Interviewer: The target is an Arabidopsis alpha/beta-hydrolase superfamily protein: MAASGSRNNRADEPGFVVQPKGEHRVIIVWLHDKDERSSDSLQFVEQLNLKNVKWICPSLVFPDSFIKGVGGLGMGAAVALHFATSCALNHYTINPRVVVGISGWLSNSGSLKRSIESASHGAPARAASQSIFITHGICDSVPHPCDCGEEAVLSLREAGFRDVKFTPFARFGPTTHENNRNVMVKSWLEEKLQLDVTIP

The starting nanobody, numbered sequentially along the chain, is: QVQLAETGGGLVQPGGARTLSCAASESLSSNFRFGWYRQAPGKPRELVAEIFRRVTDYYGDSLKGRFTISRDNAANTVNLQMNNLAPEDTALYYCNAILFTEDSETDYWGQGTQVTVSS

Predicted starting complex, target first:
């Protein structure tokens, strides 16, 4: 089957793998927003400067096996949250330990509790074993206002996800626009995954 | 400029209950995150509970289901219901508010109210 046209620029951009600093202990997949590229994901994960983490920043395809975490920004966060709930429902053979959603939403929020209750008997335990951090810009508006993050948290907690954290962030500021958010995400990941603390 | 005033402290017998209340000088908008902190003598201040809109979180001893944080928008207060109090809960309790705007996160603190659990 031969391709006859030019590829989408985003489809042609390679994914990136960021090697761990120090001992490799976990793999985290980070998903970019719909209008971004895998290089934007790379920039983000490098700014976190976490030890012990191998990052996978795909452009198109989820990497396979041994994934302990999944996260993303915007549409990437929505995909990460959807993937995490699908894992709890046993639609995949893996179940992430950590999930990070920045300015995302939960597309199946209205049905999630019922889906968990009607799924295989392992679904409540898989949901309860995930740790989820959701954060959202306080003044974000259409298409994805801060209410989306709040609704996602409440829906996840109602469905039996026991460890779900939510906090807003200021988008702009003198310590600059994303620093507080990134510090919170970094600290949370260090705690949940028992990572080595980054030395200043 | 938001001012916070805590009330409801005092002496309590072990096993007793207290509700702390934090009155804000301005209307409580949905862009405030409120928290209750406590500081026992000689110890660092620690977060007990926080609330942002309908999302609540609990830390340390409050995770044992003894403490409940809530907002009362009509009364313009944030409350901490404390049940089954023990001597280790003796501390100065502070109300905190963080106002989130597009470009800032501003902390406001009350002066604190003392809760003392007698032997």
């Amino acid at each position: 089957m031969a391709a006859s046209g030019s590829r989408n620029n985003r489809a042609d951009e390679p994914g990136f793998v960021v090697q761990p600093k120090g001992e490799h202990r976990v793999i985290i997949v980070w998903l970019h927003d719909k209008d971004e590229r895998s290089s934007d994901s790379l920039q983000f994960v490098e700014q976190l400067n976490l030890k012990n983490v191998k990052w996978i920043c795909p452009s198109l395809v989820f990497p396979d096996s041994f994934i302990k975490g999944v996260g993303g920004l915007g549409m990437g966060a929505a995909v990460a949250l959807h993937f995490a709930t699908s894992c709890a429902l046993n639609h995949y053979t893996i179940n992430p330990r950590v999930v990070v959603g920045i300015s995302g939403w939960l597309s199946n929020s209205g049905s999630l509790k019922r889906s968990i209750e009607s799924a295989s008997h392992g679904a409540p335990a898989r949901a309860a074993s995930q740790s989820i951090f959701i954060t959202h810009g306080i003044c974000d508006s259409v298409p994805h206002p801060c209410d989306c993050g709040e609704e996602a948290v409440l829906s996840l907690r109602e469905a039996g996800f026991r460890d779900v954290k939510f906090t807003p962030f200021a988008r702009f500021g003198p310590t600059t626009h994303e620093n507080n958010r990134n510090v919170m995400v970094k600290s949370w990941l260090e705690e949940k995954l028992q990572l080595d603390v980054t030395i200043p | 400029q938001v001012q916070l005033a805590e009330t409801g402290g005092g002496l309590v017998q072990p096993g007793g209950a207290r509700t702390l209340s934090c009155a804000a000088s301005e209307s409580l908008s949905s862009n405030f995150r409120f928290g209750w902190y406590r500081q026992a003598p000689g110890k660092p201040r620690e977060l007990v509970a926080e609330i942002f809109r309908r999302v609540t979180d609990y830390y340390g001893d409050s995770l044992k289901g003894r403490f409940t944080i809530s907002r009362d928008n009509a009364a313009n207060t944030v409350n901490l219901q404390m049940n089954n109090l023990a001597p280790e809960d003796t501390a100065l309790y502070y109300c905190n508010a963080i106002l989130f705007t597009e470009d800032s996160e501003t902390d406001y603190w009350g002066q604190g109210t003392q809760v003392t659990v007698s032997s």

Designer: However believable they seem, all structures and binding effects here are computed, not measured.

Interviewer: Suppose I claim the D103E variant binds better than the starting design. Do you agree?

Designer: I disagree; it's predicted to be about equal. Asp103 in the binder's CDR3 packs against the target's Phe172, while the longer Glu only grazes that ring and Ala170. The starting design remains the current lead.

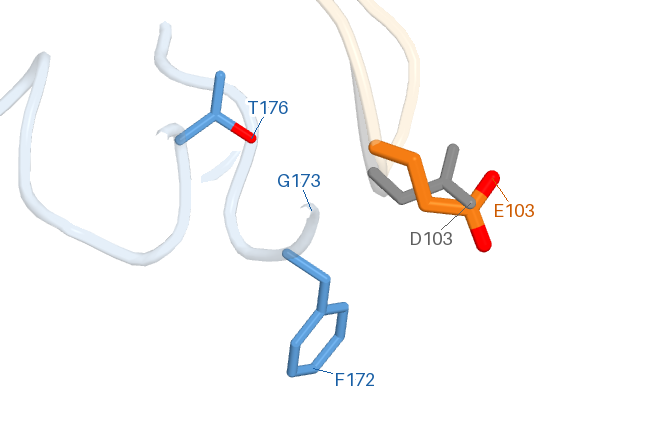
D103E near target Phe172, Gly173 and Thr176, with the old side chain gray, the new one orange and target residues blue. Here and below, any dashes link polar atoms that lie close in one sampled model; the text counts only contacts that most of the models share.

Interviewer: I'm considering ordering R54T. Does it bind better or worse?

Designer: Worse; predicted binding drops, so the lead stands. Arg54 in CDR2 forms salt bridges with the target's Glu150 and Glu151 and rests on Leu154. Thr hydrogen-bonds to Glu150 but gives up the rest, suggesting that this acidic helix prefers a long, positive side chain.

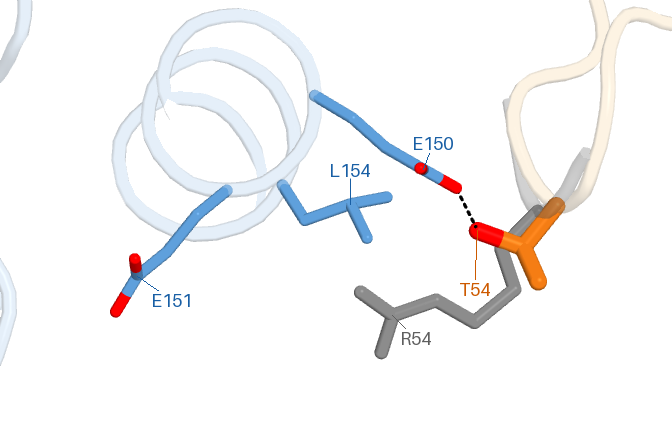
R54T with target Glu150, Glu151 and Leu154.

Interviewer: Would you keep or drop F52T+R53F?

Designer: Drop it; modelled binding suffers. In CDR2, Phe52 covers the target's Ile138, Cys146, Phe166 and Pro168. Thr retains only the last two, adding a hydrogen bond to Glu150. Replacing the binder's Arg53 also removes a salt bridge to target Asp147. Either loss could be responsible.

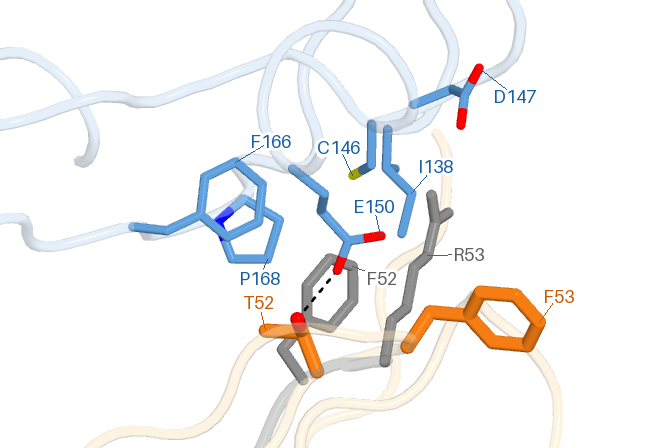
F52T+R53F with target Ile138, Cys146, Asp147, Glu150, Phe166 and Pro168.

Interviewer: What impact does V55I have on binding strength?

Designer: Predicted strength increases, making this the current lead. Val55 in CDR2 sits against the target's Val153, Leu154 and Phe166. Ile keeps Val153 and Phe166 and touches Glu150 instead of Leu154. Its extra carbon may fill this largely hydrophobic patch between helix and strand more snugly.

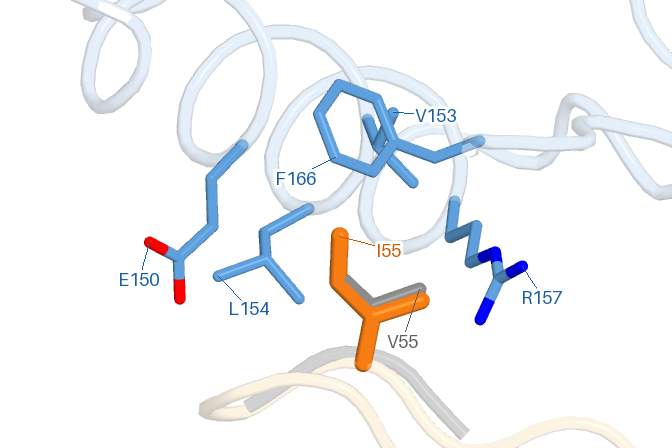
V55I with target Glu150, Val153, Leu154 and Phe166.

Interviewer: Does N31W+I55P hurt binding?

Designer: Yes, it's predicted to hurt badly, so it's discarded. The lead has CDR1's Asn31 against target Ile138 and Ile55 on the hydrophobic patch, but the variant can't be placed reliably on the target. Trp might crowd the interface, or Pro might distort CDR2; I can't separate them.

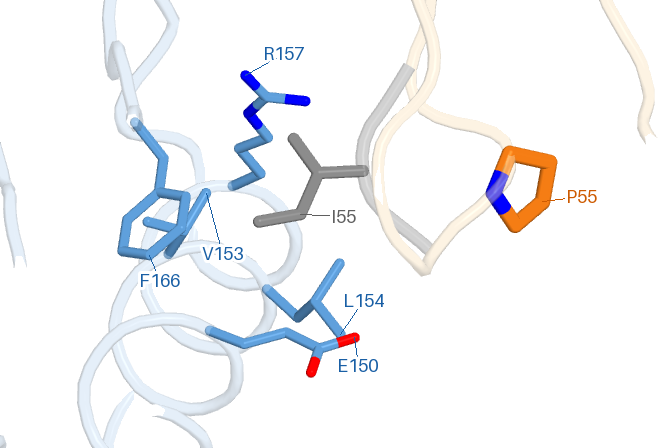
I55P, laid onto the earlier design's pose, with target Val153, Leu154 and Phe166.

Interviewer: Is F52D enhancing, neutral or detrimental for affinity?

Designer: Strongly detrimental in the prediction, so Phe52 stays. Asp still meets the target's Phe166 and Pro168 but loses Ile138. Hydrogen bonds from binder Arg33 to target Thr167, and from binder Arg54 to the target's Glu150, also disappear. Burying a charge among nonpolar residues is probably costly.

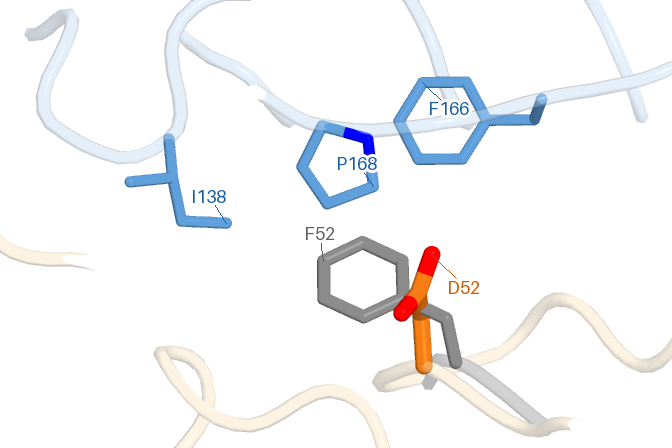
F52D with target Ile138, Phe166 and Pro168.

Interviewer: I claim F100Y+D103Y outperforms the current lead. Agree or disagree?

Designer: Agree; it's expected to bind better and becomes the lead. Both CDR3 positions keep their target partners: Tyr100 packs on Ile138, Pro168 and Phe169, and Tyr103 on Phe172. An aromatic ring may suit Phe172 better than a carboxylate does, but the contacts don't reveal which substitution helps.

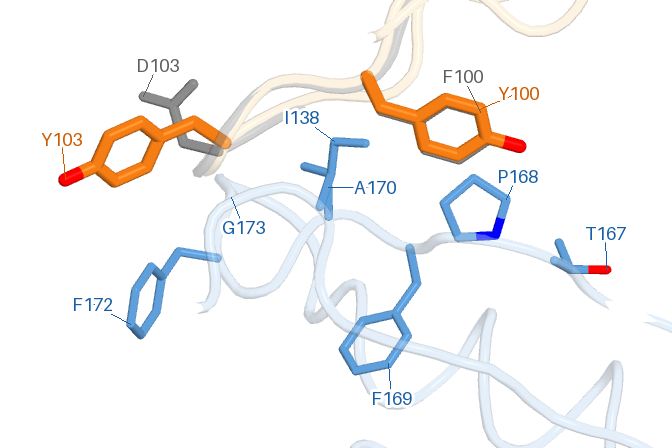
F100Y+D103Y with target Ile138, Pro168, Phe169 and Phe172.

Interviewer: If I order I55V+Y100I, do I get better or worse binding?

Designer: Much worse, by prediction, so both are dropped. Val55 undoes the earlier gain, trading target Glu150 for Leu154 again. Ile100 keeps Tyr's partners and adds target Ala170, while binder Glu50 and Tyr59 both engage target Lys165. These contacts don't explain so large a fall.

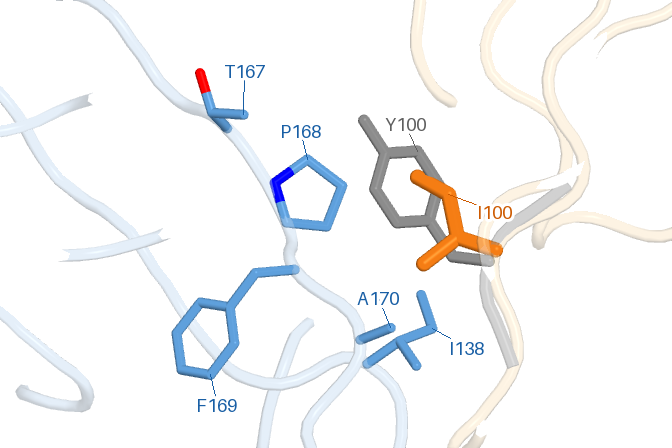
Y100I with target Ile138, Pro168, Phe169 and Ala170.

Interviewer: Should Y100G be kept or dropped?

Designer: Either way; computed binding hardly shifts, so the lead keeps Tyr100. Gly abandons the target's Pro168 and Phe169 and just brushes Ile138. Meanwhile, binder Arg33 picks up target Pro168, and binder Phe52 regains target Cys146. Those adjustments may compensate, and the ring appears dispensable.

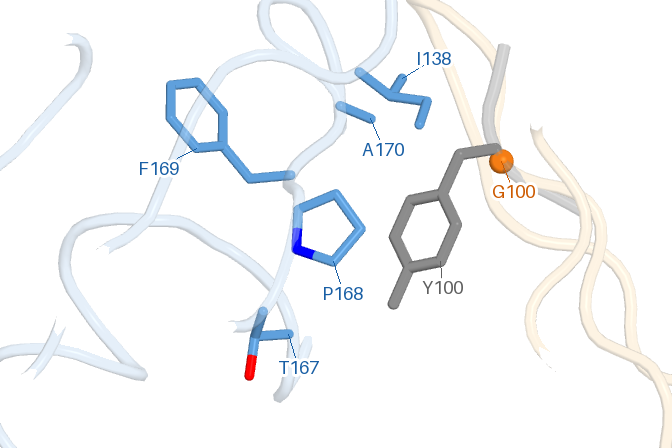
Y100G with target Ile138, Pro168 and Phe169.

Interviewer: How does D57H+E105L affect binding strength?

Designer: Modelled strength increases, and this becomes the current lead. In CDR2, Asp57 forms a salt bridge with target Arg157. His hydrogen-bonds to it instead, packs against the strand residues Lys165 and Phe166, and bonds to Phe166's backbone. In CDR3, Leu105 gives up Glu's hydrogen bond to the backbone of target Ala170 but packs on Ala170, His177 and Asn179. Broader packing plausibly outweighs the lost charge pairing, though neither substitution can take the credit alone.

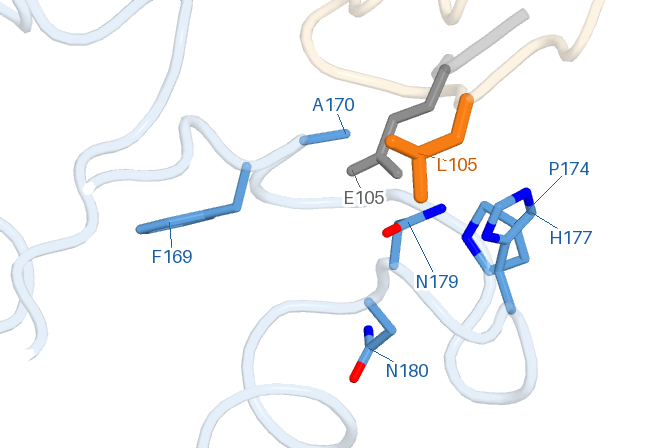
E105L with target Ala170, His177 and Asn179.

Interviewer: Is F52R harmful to binding?

Designer: Yes, severely in the prediction, so it isn't carried forward. Phe52 nestles against the target's Ile138, Phe166 and Pro168, whereas the Arg variant has no dependable binding pose. Alongside the Asp result, that suggests this nonpolar site dislikes either charge.

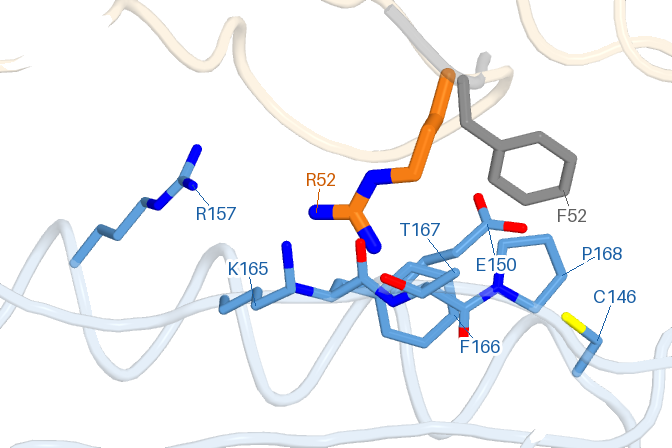
F52R, laid onto the earlier design's pose, with target Cys146, Glu150, Phe166 and Pro168.

Interviewer: How would you classify F34Y+Y58D: enhancing, neutral or detrimental?

Designer: Neutral for predicted affinity, and the lead is unchanged. Neither position 34 in CDR1 nor 58 in CDR2 touches the target consistently, before or after, which probably explains the indifference.

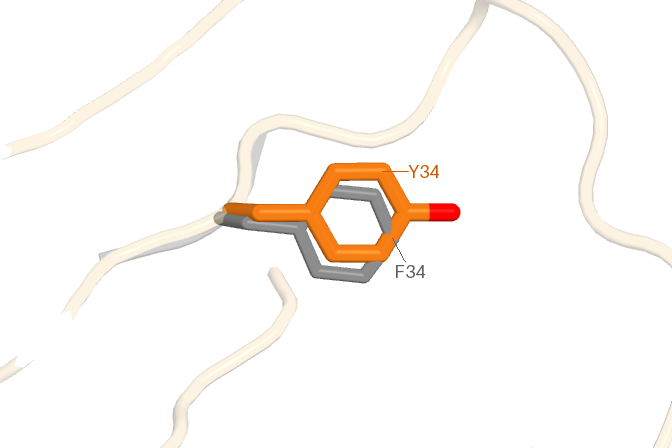
F34Y, with no target residue close enough to be drawn.

Interviewer: Say I claim Y100D is a better binder than the current lead. Do you agree?

Designer: I disagree; it's expected to bind far worse, so Tyr stays. Asp loses the ring's packing and only skims the target's Ile138, Ala170 and Thr175. Binder Arg33 lets go of target Thr167 and Asn179, and binder Phe52 loses target Ile138. Since Gly is tolerated here, the likelier problem is a negative charge beside a hydrophobic surface, rather than the missing ring.

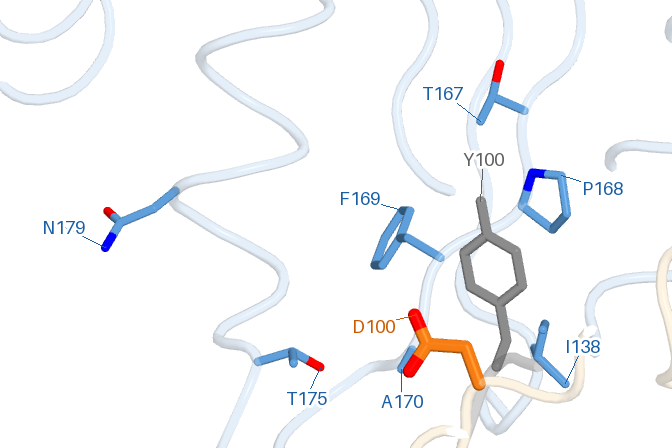
Y100D with target Ile138, Pro168, Phe169, Ala170 and Thr175.

Interviewer: I'm weighing an order for Y59R+Y100I. Better or worse?

Designer: Worse; computed binding falls, and the lead holds. Tyr59 in CDR2 hydrogen-bonds to target Lys165, while Arg finds no lasting partner, perhaps repelled by that lysine. Ile100 again keeps Tyr's contacts and adds target Ala170, but binder Arg54 loses its salt bridge to target Glu151. Both Ile100 variants do poorly, yet each carries another substitution, so the blame is uncertain.

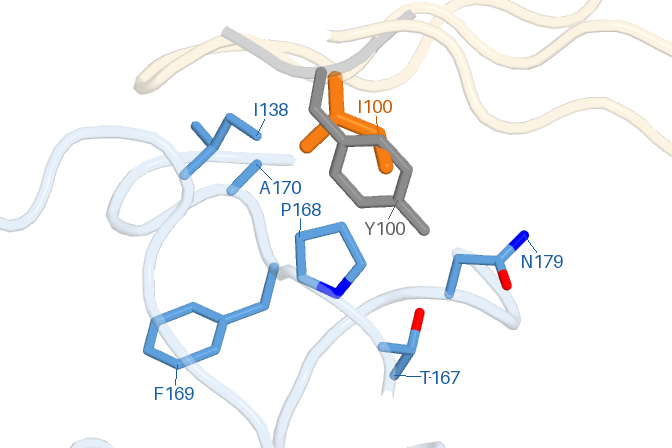
Y100I with target Ile138, Pro168, Phe169 and Ala170.

Interviewer: Would you keep D107R or drop it?

Designer: Either way; predicted binding stays about level, so the lead retains Asp107. This CDR3 residue hydrogen-bonds to target His177, while Arg forms a salt bridge with neighbouring Glu178. Binder Arg33 and Ile55 shed some contacts, so gains and losses may cancel.

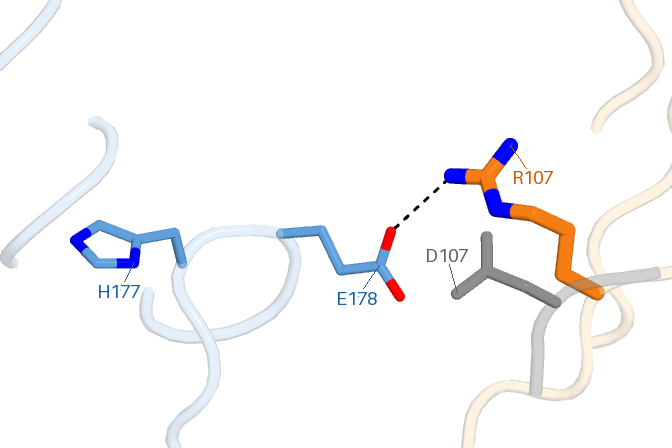
D107R with target His177 and Glu178.

Interviewer: Which design comes out best overall?

Designer: The one carrying V55I+D57H+F100Y+D103Y+E105L, predicted to bind far better than the start, with a confidently modelled interface: QVQLAETGGGLVQPGGARTLSCAASESLSSNFRFGWYRQAPGKPRELVAEIFRRITHYYGDSLKGRFTISRDNAANTVNLQMNNLAPEDTALYYCNAILYTEYSLTDYWGQGTQVTVSS

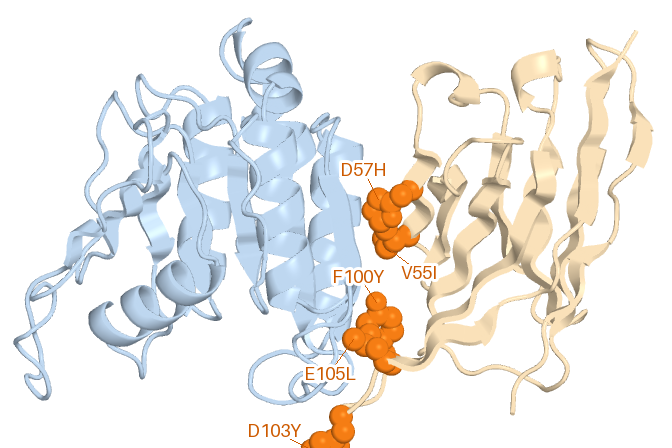
The final complex, with the target pale blue, the binder pale orange and side chains that differ from the start as orange spheres.

Interviewer: What does this target want from a binder?

Designer: The predictions favor a hydrophobic centre with polar contacts around it. In CDR2, that means Phe52 against the target's Ile138, Phe166 and Pro168, and Ile rather than Val at 55, against its Val153, Leu154 and Phe166. Binder Arg53 and Arg54 supply positive charge for the target's Asp147, Glu150 and Glu151, with clearer evidence for Arg54. Binder His57 and Tyr59 offer hydrogen bonds around target Arg157, Lys165 and Phe166.

In CDR3, they favor Tyr100 over the target's Pro168 and Phe169, although Gly does about as well, along with Tyr103 against its Phe172 and Leu105 against its Ala170, His177 and Asn179. The tyrosines are supported as a pair, as are His57 and Leu105. Binder positions 34, 58 and 107 look more forgiving.

The predictions argue against either charge at binder position 52, Asp at 100 and Thr in place of Arg54. Trp31, Phe53, Pro55, Arg59 and Ile100 also deserve caution, though each appears only alongside another substitution.